# Fitting an antibody to a patch of arginines and exposed backbone

How do you grip a surface where arginines and aspartates surround a phenylalanine, beside loops that offer little but backbone? Charged groups are costly to pull out of water, an aromatic ring suits nonpolar company, and backbone hydrogen bonds demand precise geometry. This site, on a bacterial glyoxalase/bleomycin resistance protein/dioxygenase, poses all these problems to an antibody Fv.

Target sequence: MKISAVTIVTKRMVTAVRFYQQVGFELHRGGENARFSTFRVGDHHLNLRLADADEPAASSTLIIFAVDDVDETYRLLVERGLQPEFAPRDAVWGERYFHIRDPDGHPISFAEPLQ

Starting antibody: VH: EVQLVESGGGLVQPGGSLRLSCAASGFTISKYAMNWVRQAPGKGLEWVGEILAEVNDDTTHYAESVKGRFTISRDDSKNSLYLQMNSLKTEDTAVYYCAREPHPFSKSNDPDIYKAPWGQGTTVTVSS VL: DIVMTQTPLSLSVTPGQPASISCKSSQSFDGPEVLKFINWVLQKPGQSPQRLIYEVSKRDSGVPDRFSGSGSGTDFTLKISRVEAEDVGVYYCMQTFDPTTFGQGTKLEIK

Computed backbone of the complex, before any changes:
């Protein structure tokens, strides 16, 4: 058993697609005007689905993306105009990480293992 | 019963303006994506544009042929959808329909959320 | 934009005989999340359009079971097992996934 994909509900496909493209993910299907969009992230997919009337968009679930160099990732995202919640820091569980919120307020983490 | 009724069509000269209305009954219009679709005489259906539900911040999208000239809006207090048409051209001559998009991802047991009604249409003629 | 291409554009059928309409999309619809957006619409003479089939194969309320939809990927089909006089009109395939587009329409007539 393995995770194949994660689907995020968004209020606005335009802003969500632009955000994940700025993060550096490759859009595979859909786009700014679609009801459903798919990004390739390594061997997995990150999906965006347009919210129906009775759905909350924000979630307390944290999605963690493993990266090769978290400090470089942070610098690139800031250079591209994104606003991480804090600069990379070391965690007691053995990772160096930072967080960002997507346009719907979904928490996103980028992490690199400490050696 | 879920119903849509368009109005406001008429004869207008090229370069003129016209505002179409679509009155919704039997459902709350702000909870659904709403579409304008047109049909030129003897031709097929052509999508004009949409306004998404309130949960999607009323986001609008337009066909390239009308972008910049047409504006879709919604008045929730009147449960009505509008199409403001500016800089009209003879090729805008058509019957204009409003249509409701159902909720594609909902798991509700309410059958009304899956309905996709169309109005009866209102005719716009753009002629010198 | 996603182009929907219908064949044939006109169809003349003897009552009681089957009819089949093909619709090809310019982009592939792979998987249940995107197939939800494939529809068929019927416009009877002098009437507004009405949805006939949604989610590729689901009949709308009141649609007789002689109508069936099928397909995946880029190829979608609407079939009528026994055409009746009331089936006359123009049939459109339609996608609502990424700004709505329609096929050109197939005019069904009784021979």
């Amino acid at each position: 058993m393995k995770i194949s994909a994660v689907t995020i509900v968004t209020k606005r496909m335009v802003t969500a697609v632009r955000f994940y493209q700025q993060v550096g993910f490759e859009l595979h299907r859909g786009g700014e005007n679609a009801r459903f969009s798919t990004f390739r992230v390594g061997d997995h997919h990150l999906n965006l689905r347009l919210a129906d009337a009775d759905e909350p968009a924000a979630s307390s679930t944290l999605i963690i993306f493993a990266v090769d160099d978290v400090d470089e990732t942070y610098r690139l995202l800031v250079e591209r105009g994104l606003q991480p919640e804090f600069a990379p820091r070391d965690a007691v569980w053995g990772e160096r990480y930072f967080h960002i919120r997507d346009p719907d307020g979904h928490p996103i983490s980028f992490a690199e293992p400490l050696q | 019963e879920v119903q849509l009724v368009e109005s406001g069509g008429g004869l207008v000269q090229p370069g003129g303006s016209l505002r179409l209305s679509c009155a919704a009954s039997g459902f709350t219009i702000s909870k659904y994506a709403m579409n304008w679709v047109r049909q030129a005489p003897g031709k097929g259906l052509e999508w004009v544009g949409e306004i998404l539900a309130e949960v999607n911040d009323d986001t609008t999208h337009y066909a390239e042929s009308v972008k910049g000239r047409f504006t879709i809006s919604r008045d929730d207090s009147k449960n009505s959808l509008y199409l403001q048409m500016n800089s009209l051209k003879t090729e805008d001559t058509a019957v204009y329909y409003c249509a409701r998009e159902p909720h594609p991802f909902s798991k509700s047991n309410d059958p009304d959320i899956y309905k996709a009604p169309w109005g009866q249409g209102t005719t716009v003629t753009v002629s010198s | 934009d996603i182009v929907m291409t219908q064949t044939p554009l006109s169809l003349s059928v003897t009552p009681g005989q089957p009819a089949s309409i093909s619709c090809k999309s310019s982009q592939s619809f792979d998987g249940p999340e995107v197939l939800k957006f494939i529809n068929w619409v019927l416009q009877k003479p002098g009437q507004s359009p009405q949805r006939l089939i949604y989610e590729v194969s689901k009949r709308d309320s009141g649609v007789p079971d002689r109508f069936s939809g099928s397909g995946s990927g880029t190829d979608f089909t609407l079939k009528i097992s026994r055409v009746e006089a009331e089936d006359v009109g123009v049939y459109y395939c339609m996608q609502t996934f990424d700004p709505t587009t329609f096929g050109q329409g197939t005019k069904l007539e009784i021979k």

Residues are numbered sequentially along each chain, not by an antibody convention. All structures and changes in binding here come from computation, not experiment. Each candidate is compared with the baseline, the best design so far.

## Serine in place of light Glu33

What does a smaller, neutral residue do in CDR-L1?

Prediction: Binding is essentially unchanged. Serine rests against target Phe36 as glutamate does, suggesting that this contact needs no charge. Light Asp30 loses a backbone hydrogen bond to target Arg29. The starting design remains the baseline.

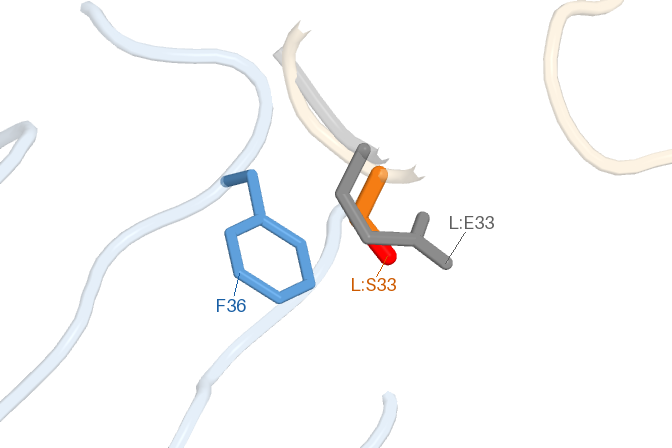
Serine in place of light Glu33 beside target Phe36, with the old side chain gray, the new one orange and the target blue. These views use one predicted model apiece and draw its polar contacts as dashes; the text follows the consensus of the predictions, so the two can differ.

## Glutamate in place of heavy Lys31, isoleucine in place of heavy Asn56

What if a charge reversal in CDR-H1 accompanies a nonpolar substitution in CDR-H2?

Prediction: A large loss of binding, so the baseline stays. In the baseline, Lys31 touches target Ala53, and Asn56 hydrogen-bonds to the backbone of target Lys11 and Ala51. Isoleucine's side chain cannot make those bonds, which may matter, but the candidate cannot be placed reliably and either substitution could be responsible.

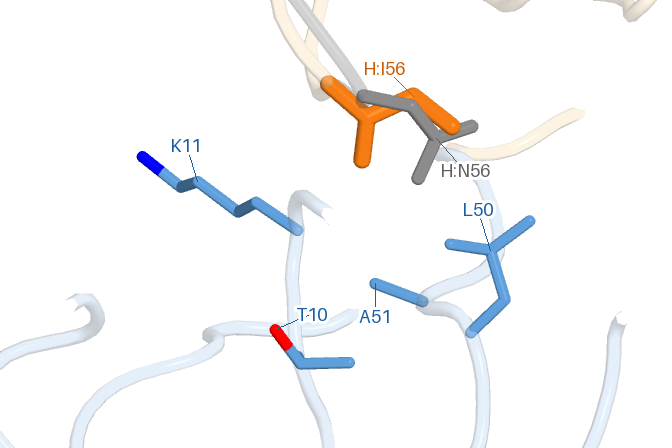
Isoleucine in place of heavy Asn56, overlaid on the baseline's pose near target Thr10, Lys11, Leu50 and Ala51.

## Arginine in place of heavy Phe105, glutamate in place of light Thr96

How do new charges fare in CDR-H3 and CDR-L3?

Prediction: Binding is greatly reduced, and neither is kept. Phe105 lies against target Phe36 and Arg49, with a backbone hydrogen bond to target Asp52, while Thr96 grazes target Arg35. Arginine might sacrifice ring packing and repel Arg49, though there is no dependable model of this complex to check.

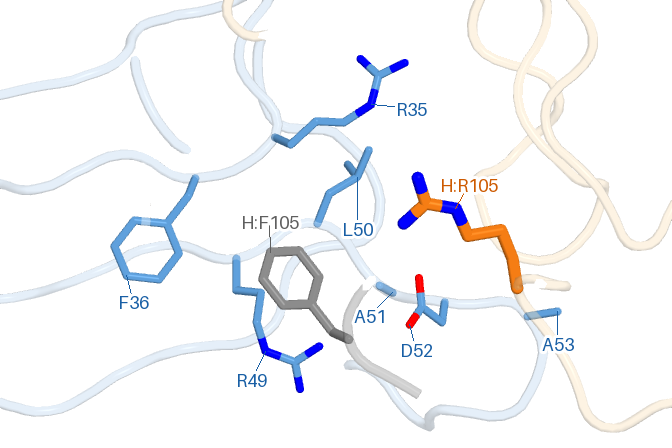
Arginine in place of heavy Phe105, overlaid on the baseline's pose near target Phe36, Arg49 and Asp52.

## Proline in place of heavy His103, serine in place of light Asp98

What comes of stiffening CDR-H3 while removing a charge from CDR-L3?

Prediction: Binding is improved, and this candidate becomes the baseline. Proline sits against target Asp52 as histidine does. Serine only brushes target Asn33 and Ala34, whereas aspartate packs against Ala34. These contacts do not explain the gain.

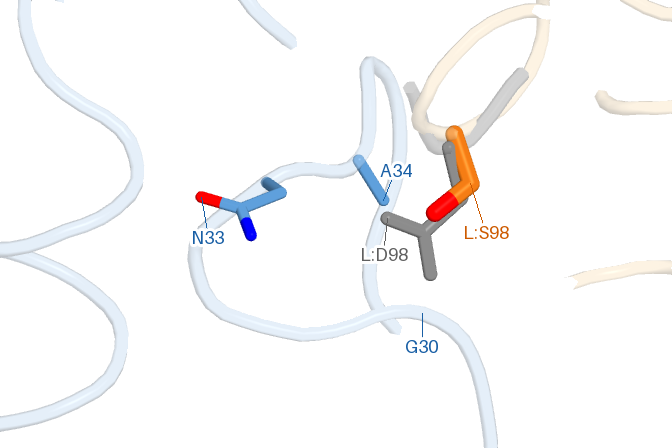
Serine in place of light Asp98, with target Gly30, Asn33 and Ala34.

## Methionine in place of heavy Phe105, glutamate in place of light Phe97

What happens when CDR-H3 and CDR-L3 each exchange an aromatic ring for a flexible chain?

Prediction: Binding is about the same, leaving the baseline in place. Methionine keeps contact with target Arg49 and Asp52 but not Phe36. Glutamate gives up packing against target Arg29, Gly30, Ala34 and Phe36, forms a salt bridge with Arg29, and retains the backbone bond to target Arg35. That bridge, with new backbone bonds from light Ser28 and Thr96, may offset the lost packing.

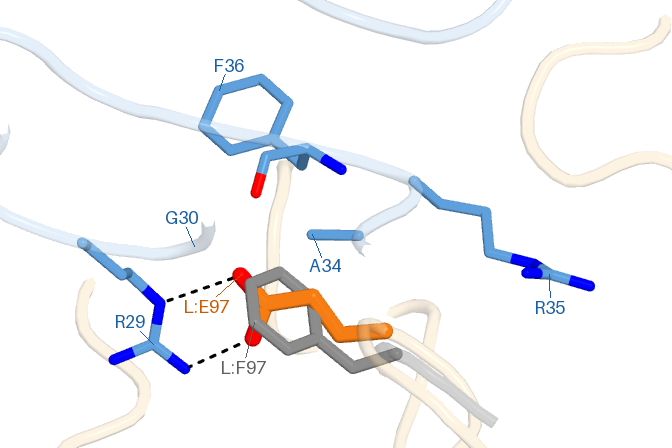
Glutamate in place of light Phe97, with target Arg29, Arg35 and Phe36.

## Lysine in place of heavy Asn56, glutamate in place of light Phe37

How does the site respond to a positive charge in CDR-H2 and a negative one in CDR-L1?

Prediction: Binding falls sharply, and both are dropped. No reliable bound arrangement emerges. Disrupting Asn56's bonds to the target backbone could be the cause, as could removing the Phe37 ring from target Arg35.

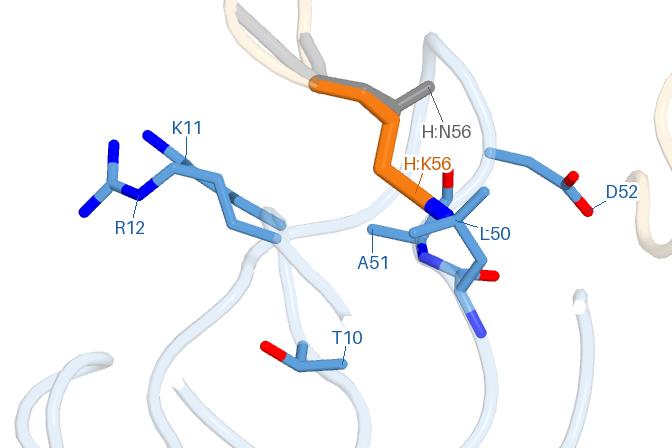
Lysine in place of heavy Asn56, overlaid on the baseline's pose near target Lys11, Arg12, Leu50 and Ala51.

## Isoleucine in place of light Val34

Does one extra carbon in CDR-L1 matter?

Prediction: Binding is effectively unchanged, so valine stays. The contact shifts from target Arg29 to Phe36, and light Asp30 loses its backbone bond to Arg29. This looks like an even trade.

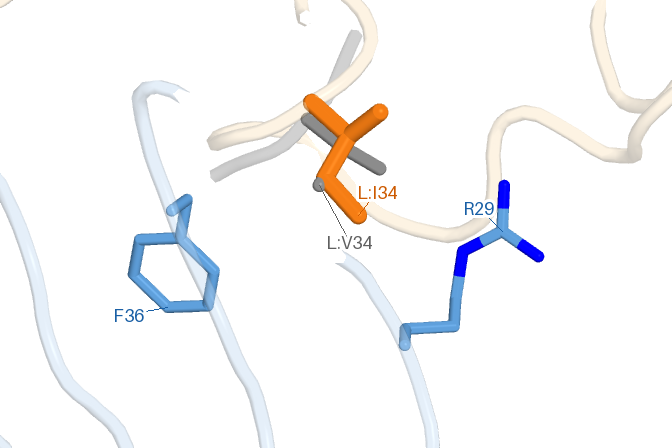
Isoleucine in place of light Val34, with target Arg29 and Phe36.

## Asparagine in place of heavy Pro103, valine in place of heavy Ile113, arginine in place of light Ser28, isoleucine in place of light Val34

What do these CDR-H3 and CDR-L1 substitutions do together?

Prediction: A gain in binding, and all four enter the baseline. Asn103 adds a hydrogen bond to target Asp52, and Ile34 reaches both target Arg29 and Phe36. Arg28 makes a backbone bond to Arg29 despite their like charges, while position 113 has no lasting contact before or after.

Elsewhere, heavy Lys31 gains a salt bridge with target Asp54. Heavy Phe105 and Ser106 lose their backbone bonds to Asp52, but the serine now bonds through its side chain. Better polar pairing around these aspartates is a plausible explanation, although no single substitution can take the credit.

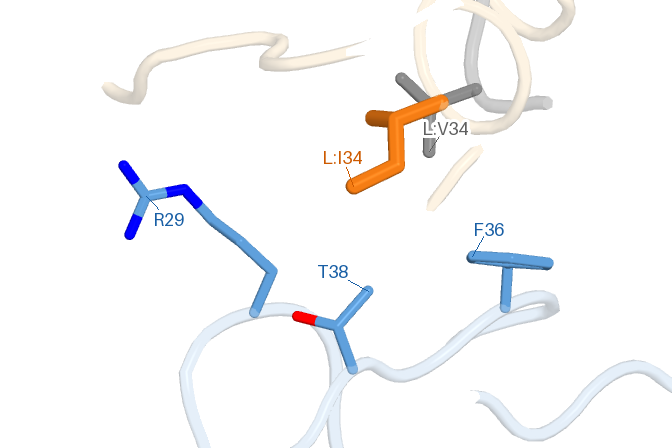
Isoleucine in place of light Val34, with target Arg29, Phe36 and Thr38.

## Tyrosine in place of heavy Glu101

How does an aromatic ring compare with an acid at this CDR-H3 position?

Prediction: Binding is reduced, and glutamate is retained. Glutamate lies against target Arg35, whereas tyrosine finds no stable contact, and heavy Asn103 loses its hydrogen bond to target Asp52. The substitution probably removes a favorable charge and may disturb the loop.

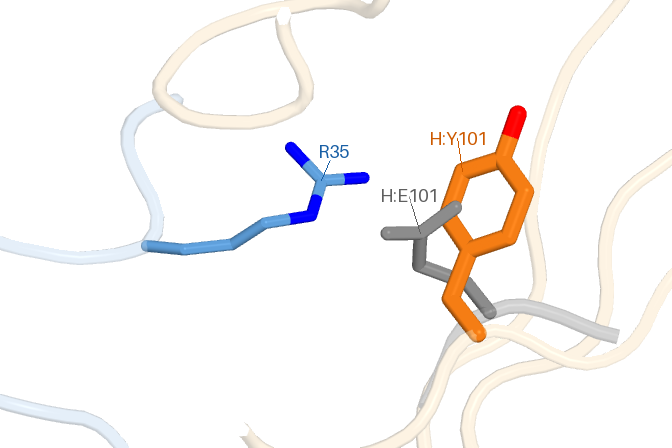
Tyrosine in place of heavy Glu101, with target Arg35.

## Tryptophan in place of heavy Glu50, lysine in place of heavy Val55, arginine in place of heavy Asn103, glutamate in place of light Ile34

What follows from redistributing charge across CDR-H2, CDR-H3 and CDR-L1?

Prediction: No appreciable change in binding, and the baseline holds. Arg103 forms salt bridges with target Asp52 and Asp54, Glu34 pairs with target Arg29, and Lys55 bonds to the backbone of target Glu55. However, Trp50 replaces a salt bridge to target Arg35 with packing, and heavy Phe105 leaves target Phe36. Those losses, plus the cost of stripping water from charges, may cancel the new bonds.

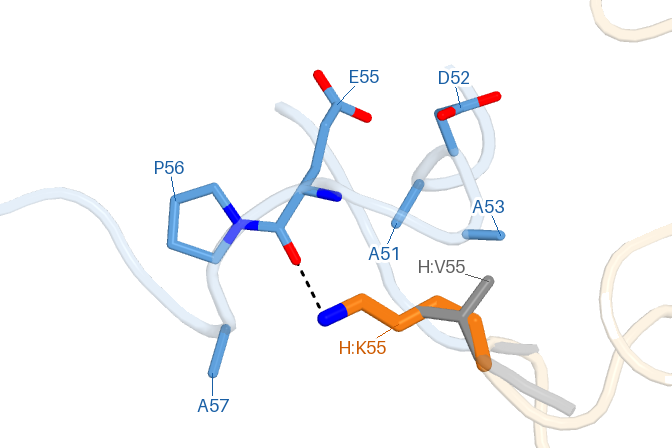
Lysine in place of heavy Val55, with target Ala51, Ala53 and Glu55.

## Lysine in place of heavy Glu54, aspartate in place of heavy Asn103, tyrosine in place of heavy Ser106, leucine in place of light Phe97

How do these shifts of charge and size in CDR-H2, CDR-H3 and CDR-L3 add up?

Prediction: A loss of binding, so none carries forward. Asp103 puts a negative charge beside target Asp52, where asparagine offers a hydrogen bond. Leu97 keeps the backbone bond to target Arg35 and contact with target Phe36, but covers less of the neighboring loop. Tyr106 bonds to target Asp54, which loses its bridge to heavy Lys31, and heavy position 54 still makes no steady contact. Repulsion and thinner packing are both plausible causes.

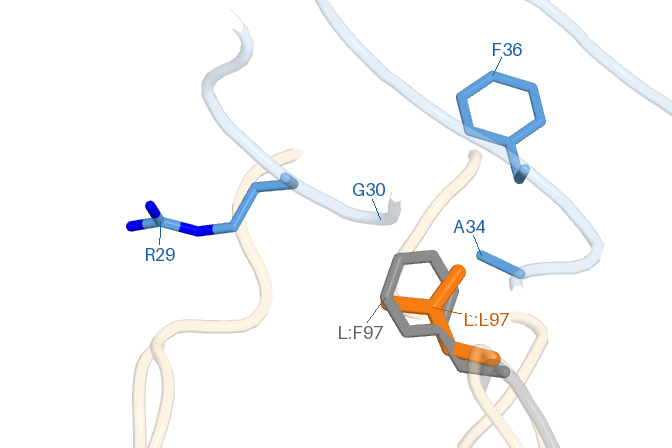
Leucine in place of light Phe97, with target Arg29, Gly30, Ala34 and Phe36.

## Leucine in place of light Pro99

What does exchanging proline's ring for a branched chain do in CDR-L3?

Prediction: Binding is improved, and leucine joins the baseline. Both residues touch target Asn33, but neighboring light Ser98 now settles against target Ala34. Releasing proline's backbone constraint may let the loop fit more closely.

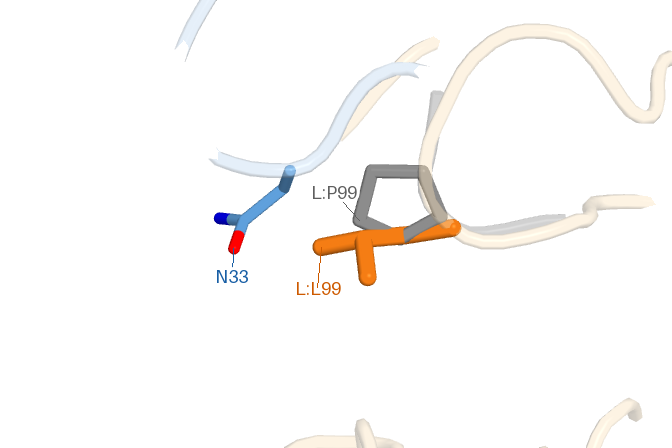
Leucine in place of light Pro99, with target Asn33.

## Glycine in place of heavy Asp57

What if this CDR-H2 side chain is removed?

Prediction: Binding stays roughly level, and aspartate remains. Its packing against target Arg12 fades to a glancing touch with glycine, while heavy Val55 picks up target Lys11. The acid appears dispensable.

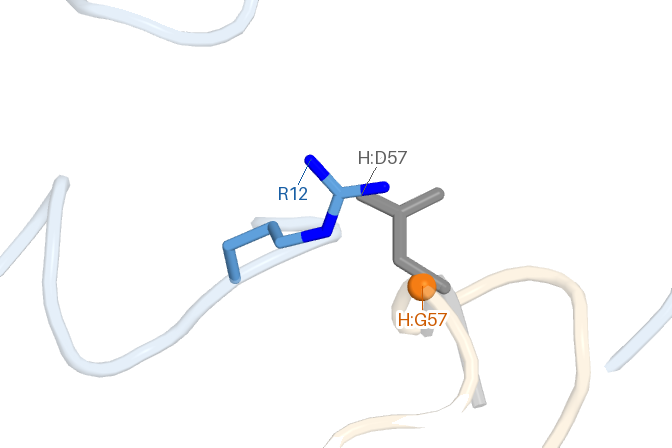
Glycine in place of heavy Asp57, with target Arg12.

## Methionine in place of heavy Asn56

How does a flexible, nonpolar chain compare with this CDR-H2 amide?

Prediction: Binding is reduced, so asparagine stays. Methionine lies against target Lys11 and Leu50 but forfeits the bonds to the target backbone at Lys11 and Ala51. Heavy His61 also leaves target Asn33, and gains elsewhere, including a salt bridge from heavy Glu101 to target Arg35, do not compensate. Made alone, this substitution is the clearest sign that the amide's hydrogen bonds matter.

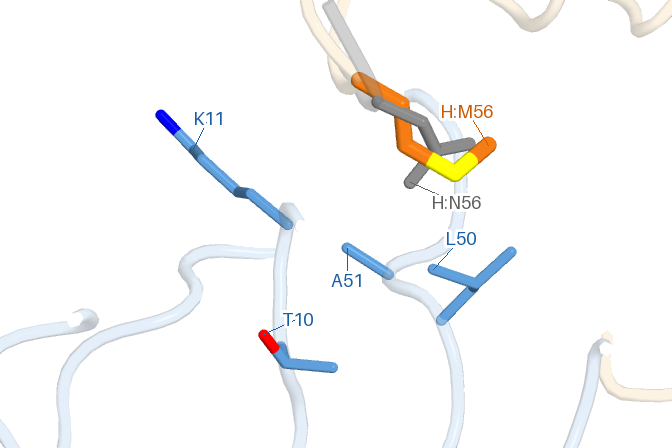
Methionine in place of heavy Asn56, with target Thr10, Lys11, Leu50 and Ala51.

## The resulting design

The best design overall is the candidate that introduces light Leu99: VH: EVQLVESGGGLVQPGGSLRLSCAASGFTISKYAMNWVRQAPGKGLEWVGEILAEVNDDTTHYAESVKGRFTISRDDSKNSLYLQMNSLKTEDTAVYYCAREPNPFSKSNDPDVYKAPWGQGTTVTVSS VL: DIVMTQTPLSLSVTPGQPASISCKSSQRFDGPEILKFINWVLQKPGQSPQRLIYEVSKRDSGVPDRFSGSGSGTDFTLKISRVEAEDVGVYYCMQTFSLTTFGQGTKLEIK

It carries heavy Asn103 and Val113 with light Arg28, Ile34, Ser98 and Leu99. Predicted binding is greatly improved over the start, and the interface is modelled with confidence.

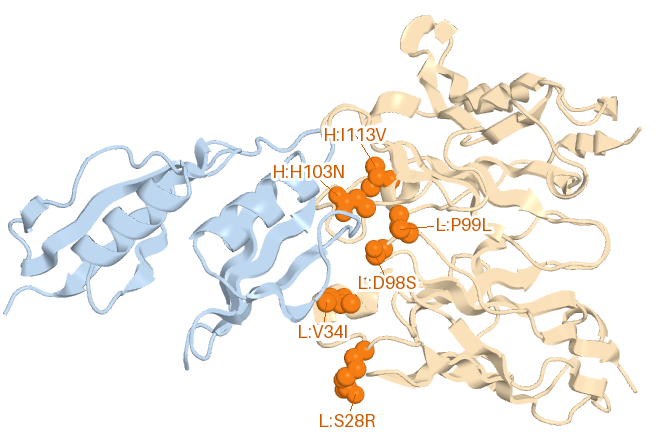
The final complex, with the target pale blue, the antibody pale orange and side chains that differ from the start as orange spheres.

## What this target wants

The predictions favor well-placed, neutral hydrogen bonders on the heavy chain: above all Asn56 against the target backbone and, less certainly, Asn103 and Ser106 beside target Asp52. Around target Arg35, they favor glutamate over tyrosine at heavy 101, in a design that also keeps heavy Glu50's salt bridge and light Phe37's ring. Leucine is preferred to proline at light 99, against target Asn33.

Heavy Phe105, light Phe97 and light Ile34 give target Phe36 a nonpolar cover, although losing both rings is tolerated in a candidate that gains polar contacts. The acids at light 33 and heavy 57 seem optional.

The predictions argue against nonpolar replacements for heavy Asn56. More tentatively, since these come only in combinations, they disfavor lysine there, arginine at heavy 105, aspartate at heavy 103 and glutamate at light 37. Even on this charged surface, extra salt bridges bring no predicted gain when they come at the expense of existing contacts.